Interviewer: The target is a bacterial PadR N-terminal domain-containing transcription regulator: MKILSRAEEIILLSILKLESDAYGVSIREQICKDTGDTWSFASIYTPLDKLRKKGFVKKIKGNPLPERGGKRKFFYEVTPDGKKALIELYKTHRKVWSDVPRIELEFNGGSK

The starting binder is a nanobody, numbered sequentially along its chain: EVQLVESGGGLVQAGGSLRLSCVASGITGRLLLMAWYRQPPGNERDWVATILADVTAYADSVKGRFTVSRDNAKNTLYLQMNSLEPEDTATYYCWDAQHQIWGQGTLVTVSS

Predicted starting complex, target first:
Amino acid sequence: MKILSRAEEIILLSILKLESDAYGVSIREQICKDTGDTWSFASIYTPLDKLRKKGFVKKIKGNPLPERGGKRKFFYEVTPDGKKALIELYKTHRKVWSDVPRIELEFNGGSK
Amino acid sequence: EVQLVESGGGLVQAGGSLRLSCVASGITGRLLLMAWYRQPPGNERDWVATILADVTAYADSVKGRFTVSRDNAKNTLYLQMNSLEPEDTATYYCWDAQHQIWGQGTLVTVSS
Repeated sequence: MKILSRAEEIILLSILKLESDAYGVSIREQICKDTGDTWSFASIYTPLDKLRKKGFVKKIKGNPLPERGGKRKFFYEVTPDGKKALIELYKTHRKVWSDVPRIELEFNGGSK
Repeated sequence: EVQLVESGGGLVQAGGSLRLSCVASGITGRLLLMAWYRQPPGNERDWVATILADVTAYADSVKGRFTVSRDNAKNTLYLQMNSLEPEDTATYYCWDAQHQIWGQGTLVTVSS
């Protein structure tokens, strides 16, 4: 059984946070907000298509937004199977992190 | 500060039912993934059930007998435990994935 990749995890969680407003641009903005990295649209759409083929995401035709000149958007929703995959990933994540020796973080607040 | 407080544990005869509650306080965000774990006497903490948004998952040992649910207005996670068996005896812990915190636990004892 394959676990979700990091990209798949981040995309699925972004879609969940966006609820009914998850589309290419909003997903990219959410990822930037959460990770500090700006992903290319190719880096978003390739794993989205894989997730759709796995049955973890469904693609929905949306009504056009007025600010987009009437062009139709495709929205994404996480399916029940996608939510189950996130549950399995998080169970695995907790197990993998359990008993890891304490990771020391150096924090020099205000230095430099 | 986010805190989880479990309640509803106690002594119950085999075949009986209990409903556990986990109240989350100090929430500044949305609770997406929450879970119940249990620690039988002298054993490790085991996964029982998870809820992610509207999707639930259960350990095989409790499927059909236990139901996890959530009241978002009260920030409360529930575990309905039916058809209890002596093997269900454990301290039950609530866990919130987003804040990575545990409750203090509530003891459930199932007598034969």

Where do they meet?

Designer: Mainly along a helical stretch of the target, from P80 to R94. The binder's CDR2 covers the K83 and I87 region, while L33 in CDR1 and W95 and A97 in CDR3 lie against the target's Y90. Binder framework residues reach K91 and R94, and the binder's R30 engages the target's L16 and loop residue E19. All structures and outcomes here are computed, not measured.

Interviewer: Each mutant builds on the best design so far, the incumbent. What do R30Y and L52Y do?

Designer: They are expected to hurt. The binder's R30 forms a salt bridge with the target's E19 and a hydrogen bond to the L16 backbone, while L52 in CDR2 nestles among the target's L16, K83, L86 and I87. The mutant cannot be placed reliably. Lost charge, added bulk or both could be responsible.

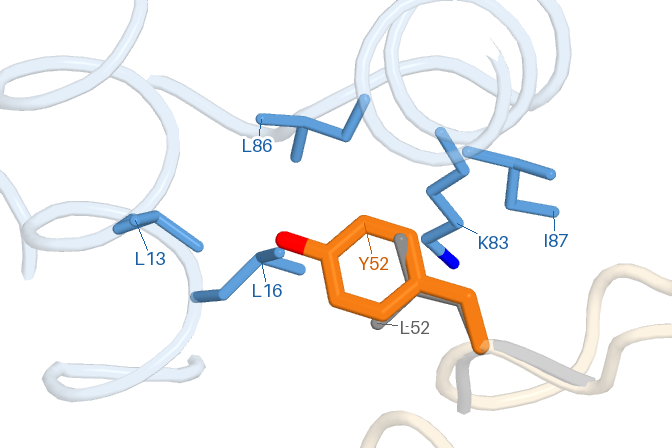
L52Y, overlaid on the earlier pose, with the old side chain gray, the new one orange and target residues, including L16, L86 and I87, blue. Throughout, dashed lines are the polar contacts of just the one model drawn; the description keeps to bonds found in a majority of the models.

Interviewer: What about L33M with V55T?

Designer: Predicted affinity rises, and this becomes the incumbent. The binder's L33 touches the target's Y90, and the longer, flexible methionine reaches I87 too. In CDR2, V55 lies against the target's P80 and K83, whereas threonine, similar in shape but more polar, meets K83 and K84. Either mutation could drive the gain, which comes although R30 keeps only its salt bridge.

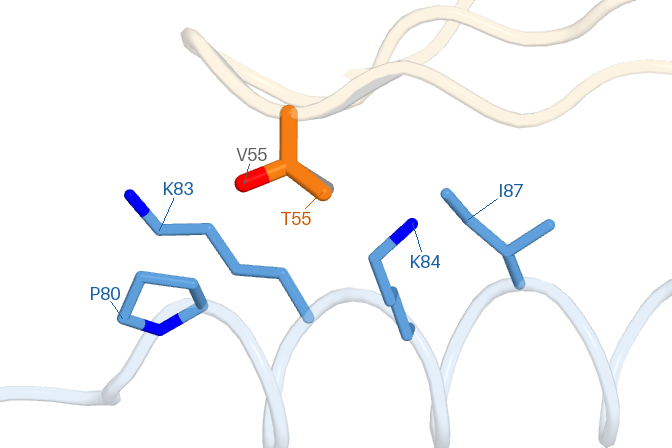
V55T beside the target's P80, K83, K84 and I87.

Interviewer: And T55S plus A57Q?

Designer: That pair underperforms in silico. Serine lacks the methyl group of T55, which rests on the target's K83 and K84. Glutamine puts a long polar chain where A57, also in CDR2, touches the target's I87. Both could weaken hydrophobic contact, but the new pose is too uncertain to tell.

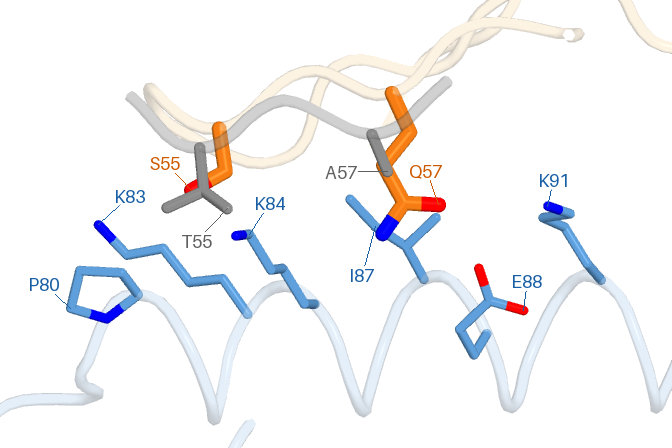
T55S and A57Q near the target's K83, K84 and I87.

Interviewer: How does M33V fare alone?

Designer: It is a predicted loss. The binder's M33 spans the target's I87 and Y90, and with valine no dependable arrangement emerges. I infer that a short, branched side chain cannot cover the same surface.

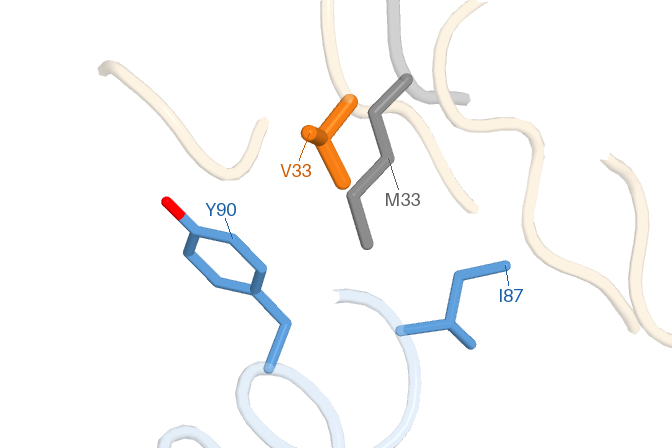
M33V next to the target's I87 and Y90.

Interviewer: What happens with L52F?

Designer: Predicted affinity falls sharply. In the incumbent, leucine fits against the target's K83, L86 and I87. The mutant's placement is unresolved, but phenylalanine is also hydrophobic, so its larger, flat ring probably has the wrong shape for this spot.

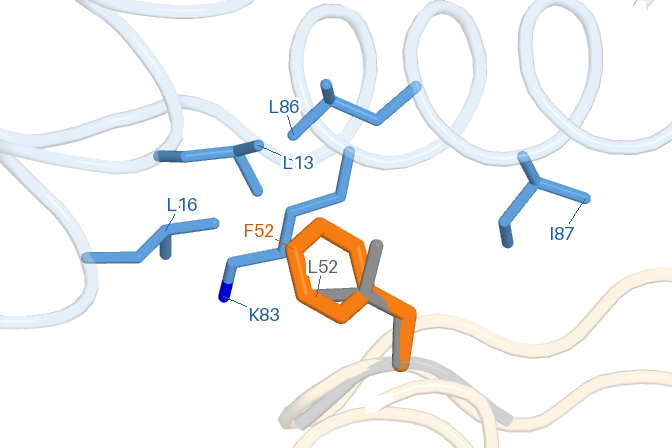
L52F, superimposed on the earlier pose, among the target's L16, K83, L86 and I87.

Interviewer: Suppose R30N accompanies L52Y.

Designer: The combination is expected to hurt badly. Neutral asparagine cannot preserve R30's salt bridge to the target's E19, and tyrosine again replaces the leucine against K83, L86 and I87 with a ring. The model settles on no pose, and the two effects cannot be separated.

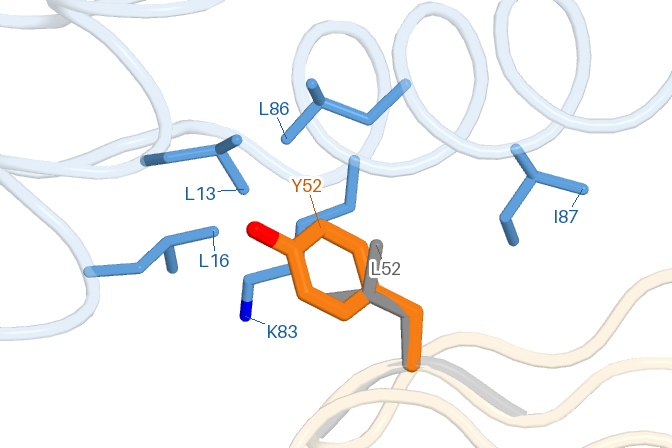
L52Y, mapped onto the earlier pose, near the target's L13, L16, K83, L86 and I87.

Interviewer: What do you see for R30K with T50V?

Designer: A predicted loss. Lysine retains the charge that pairs R30 with the target's E19, and valine resembles T50, the CDR2 residue touching the target's I87. The contacts do not explain why such conservative mutations falter, and the mutant's orientation is uncertain.

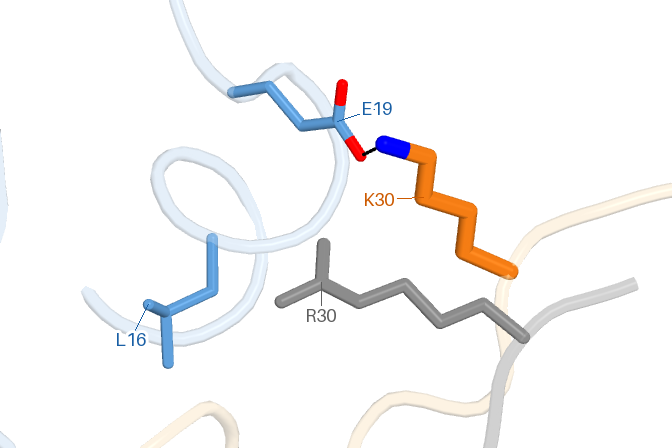
R30K with the target's L16 and E19.

Interviewer: Take L52T and T55I together.

Designer: They are predicted to diminish binding greatly. Threonine offers less hydrophobic surface than L52 presents to the target's L86 and I87, while isoleucine removes the hydroxyl of T55 beside K83 and K84. An underfilled site at 52 is plausible, though no trustworthy complex supports that reading.

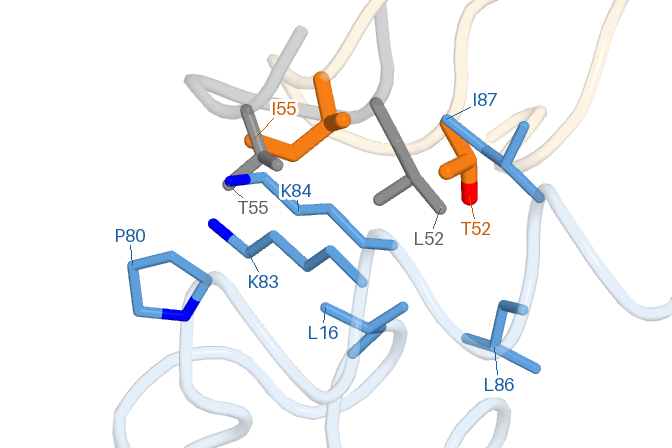
L52T and T55I facing the target's K83, K84, L86 and I87.

Interviewer: How about T55Q with Q100Y?

Designer: This mutant underperforms by a wide margin in silico. Glutamine lengthens the compact side chain lying on the target's K83 and K84. The binder's Q100, in CDR3, has no consistent target partner to lose. The mutant's geometry is in doubt, so the cause remains open.

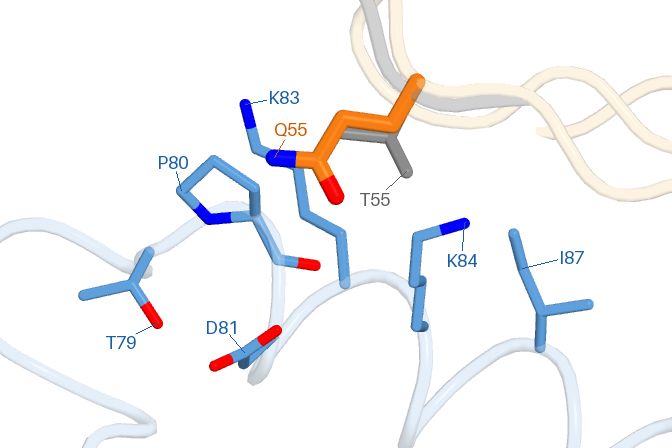
T55Q, overlaid on the earlier pose, near the target's P80, K83 and K84.

Interviewer: And L52P by itself?

Designer: That is a large predicted loss, without a credible binding mode. Proline lacks leucine's reach toward the target's K83, L86 and I87. It also constrains the backbone and removes an amide hydrogen, which may distort CDR2.

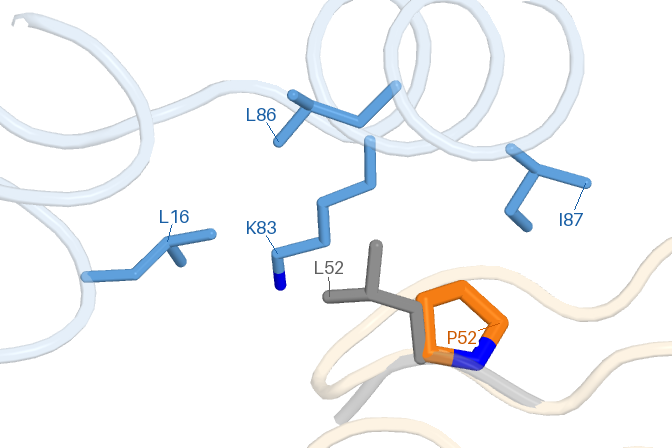
L52P, placed on the earlier pose, beside the target's L16, K83, L86 and I87.

Interviewer: What comes of A53P and T56Y?

Designer: Predicted affinity falls. Both sit in CDR2, where A53 only grazes the target's K83 and T56 just brushes K84. Little direct contact is at stake, so loop strain from proline or crowding from tyrosine might be the cause. The mutant's fit is too unclear to decide.

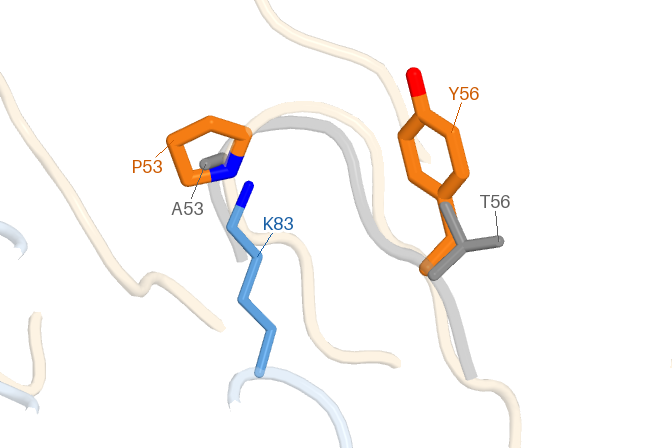
A53P and T56Y with the target's K83.

Interviewer: What does M33E with D54Y give?

Designer: A steep predicted loss. Glutamate brings charge to the position where M33 covers the target's I87 and Y90, and tyrosine removes the salt bridge from D54, in CDR2, to the target's K83. Either could be costly, and the prediction offers no reliable replacement contacts.

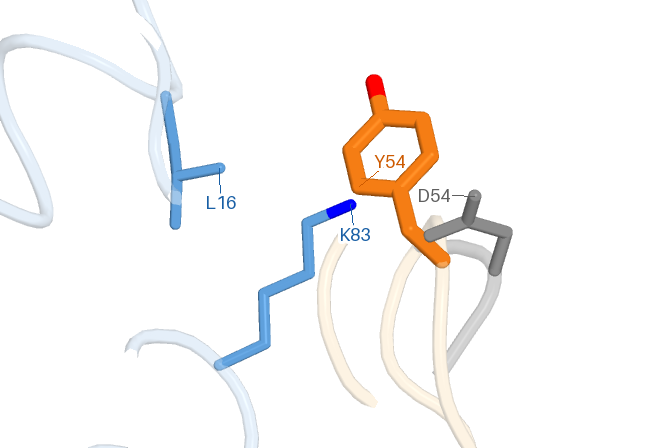
D54Y, superimposed on the earlier pose, near the target's L16 and K83.

Interviewer: How does A53T compare?

Designer: It is predicted to boost binding, and it takes over as incumbent. Where alanine hardly reaches the target's K83, threonine makes a hydrogen bond to it. That probably accounts for the gain, complementing the neighboring D54 salt bridge. Elsewhere, the binder's M33 picks up the target's L86, while the binder's L32 loses touch with L16.

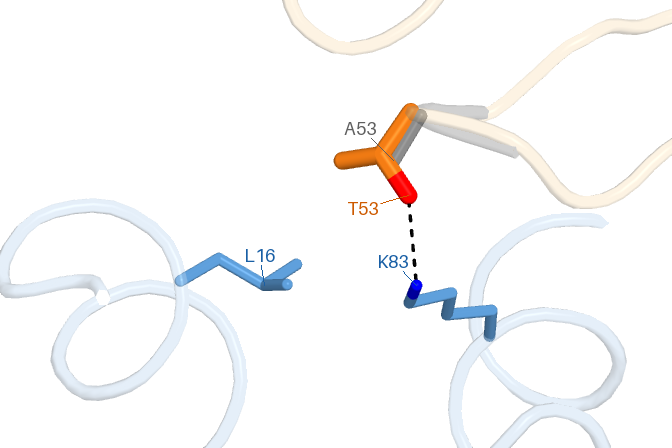
A53T alongside the target's L16 and K83.

Interviewer: What is the effect of L32Q?

Designer: Predicted affinity is essentially unchanged, so the incumbent keeps its leucine. Neither side chain at this CDR1 position holds a lasting contact with the target, which may be why the switch to a polar residue matters so little.

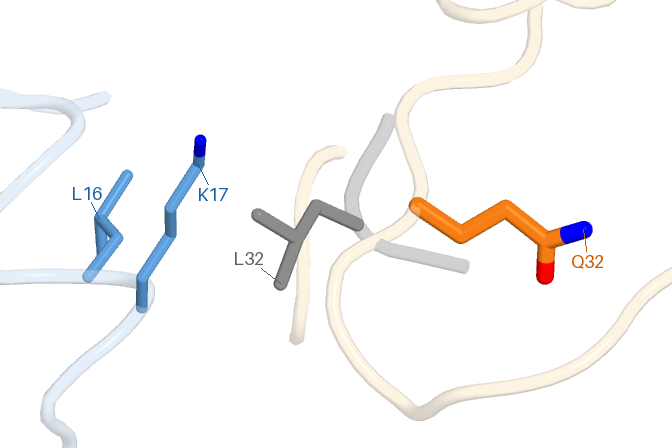
L32Q with the target's L16 and K17.

Interviewer: And W95L in CDR3?

Designer: It outperforms in silico and is carried forward. The tryptophan touches the target's Y90 in the starting design but no longer does so steadily in the incumbent. Leucine makes that contact, suggesting that a smaller hydrophobic group settles more easily against the ring. The binder's M33 gives up its contact with L86.

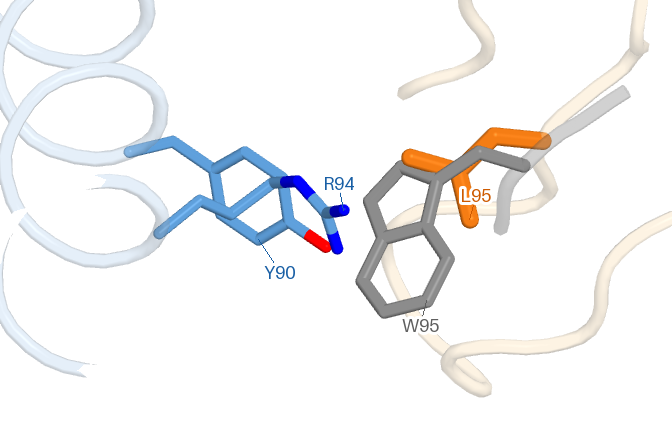
W95L near the target's Y90 and R94.

Interviewer: Where does L52N land?

Designer: It is expected to hurt severely. In this incumbent, L52 contacts the target's L16, K83, L86 and I87, and the mutant has no well-defined position. Asparagine is near leucine in size, so the likely problem is a polar amide in largely hydrophobic surroundings.

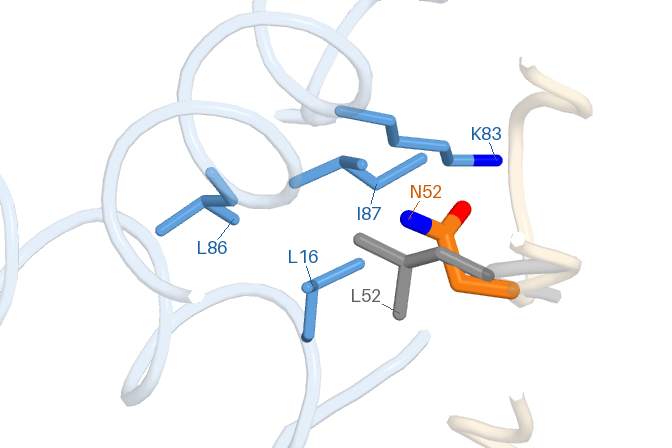
L52N, mapped onto the earlier pose, among the target's L16, K83, L86 and I87.

Interviewer: What about T50I with A57V?

Designer: They give a predicted gain and a new incumbent. Both original residues touch only the target's I87. Isoleucine extends to Y90 and K91, and valine adds K84, so broader hydrophobic packing is a reasonable explanation, though neither mutation can claim it alone. The binder's Q100 also gains a hydrogen bond to Y90, while framework W102 loses contact with the target's R94.

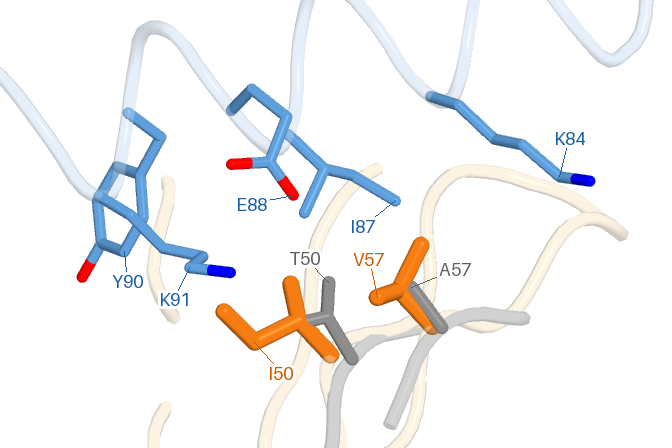
T50I and A57V facing the target's K84, I87, Y90 and K91.

Interviewer: Which design comes out best overall?

Designer: That one, carrying L33M, T50I, A53T, T55 in place of valine, A57V and W95L: EVQLVESGGGLVQAGGSLRLSCVASGITGRLLMMAWYRQPPGNERDWVAIILTDTTVYADSVKGRFTVSRDNAKNTLYLQMNSLEPEDTATYYCLDAQHQIWGQGTLVTVSS

It far outperforms the start in silico, although confidence in its interface is only moderate. In the final model, the binder's R30 again hydrogen-bonds to the target's L16 backbone, and Q100 bonds to both Y90 and R94. L95's contact with Y90 is not evident there, so that explanation stays tentative.

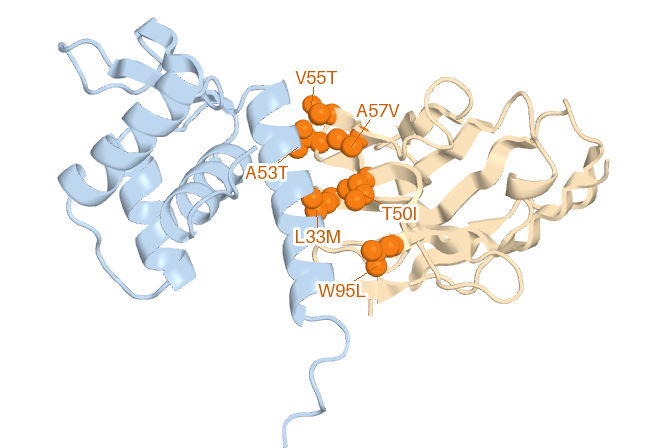
The final complex, with the target pale blue, the binder pale orange and side chains that differ from the start as orange spheres.

Interviewer: So what does this target want from a binder?

Designer: The predictions favor aliphatic side chains around the target's L86, I87 and Y90. Leucine at binder position 52 is the clearest preference, since phenylalanine, proline and asparagine each bring a large predicted loss alone. Methionine suits 33, and isoleucine at 50 with valine at 57 broadens the packing. Leucine is preferred to tryptophan at 95, and the binder's W47 and A97 rest on the target's K91 and Y90, respectively.

Around that center, the predictions favor polar partners: T53 and D54 for the target's K83, a compact T55 beside K83 and K84, R30 for E19, and Q100 for Y90 and R94. Support for 30, 54, 55 and 100 is less direct, because those positions only change in pairs. The predictions argue most clearly against rings or polar groups at 52 and against shortening 33 to valine. More tentatively, they discourage putting charge at 33 or giving up either salt bridge.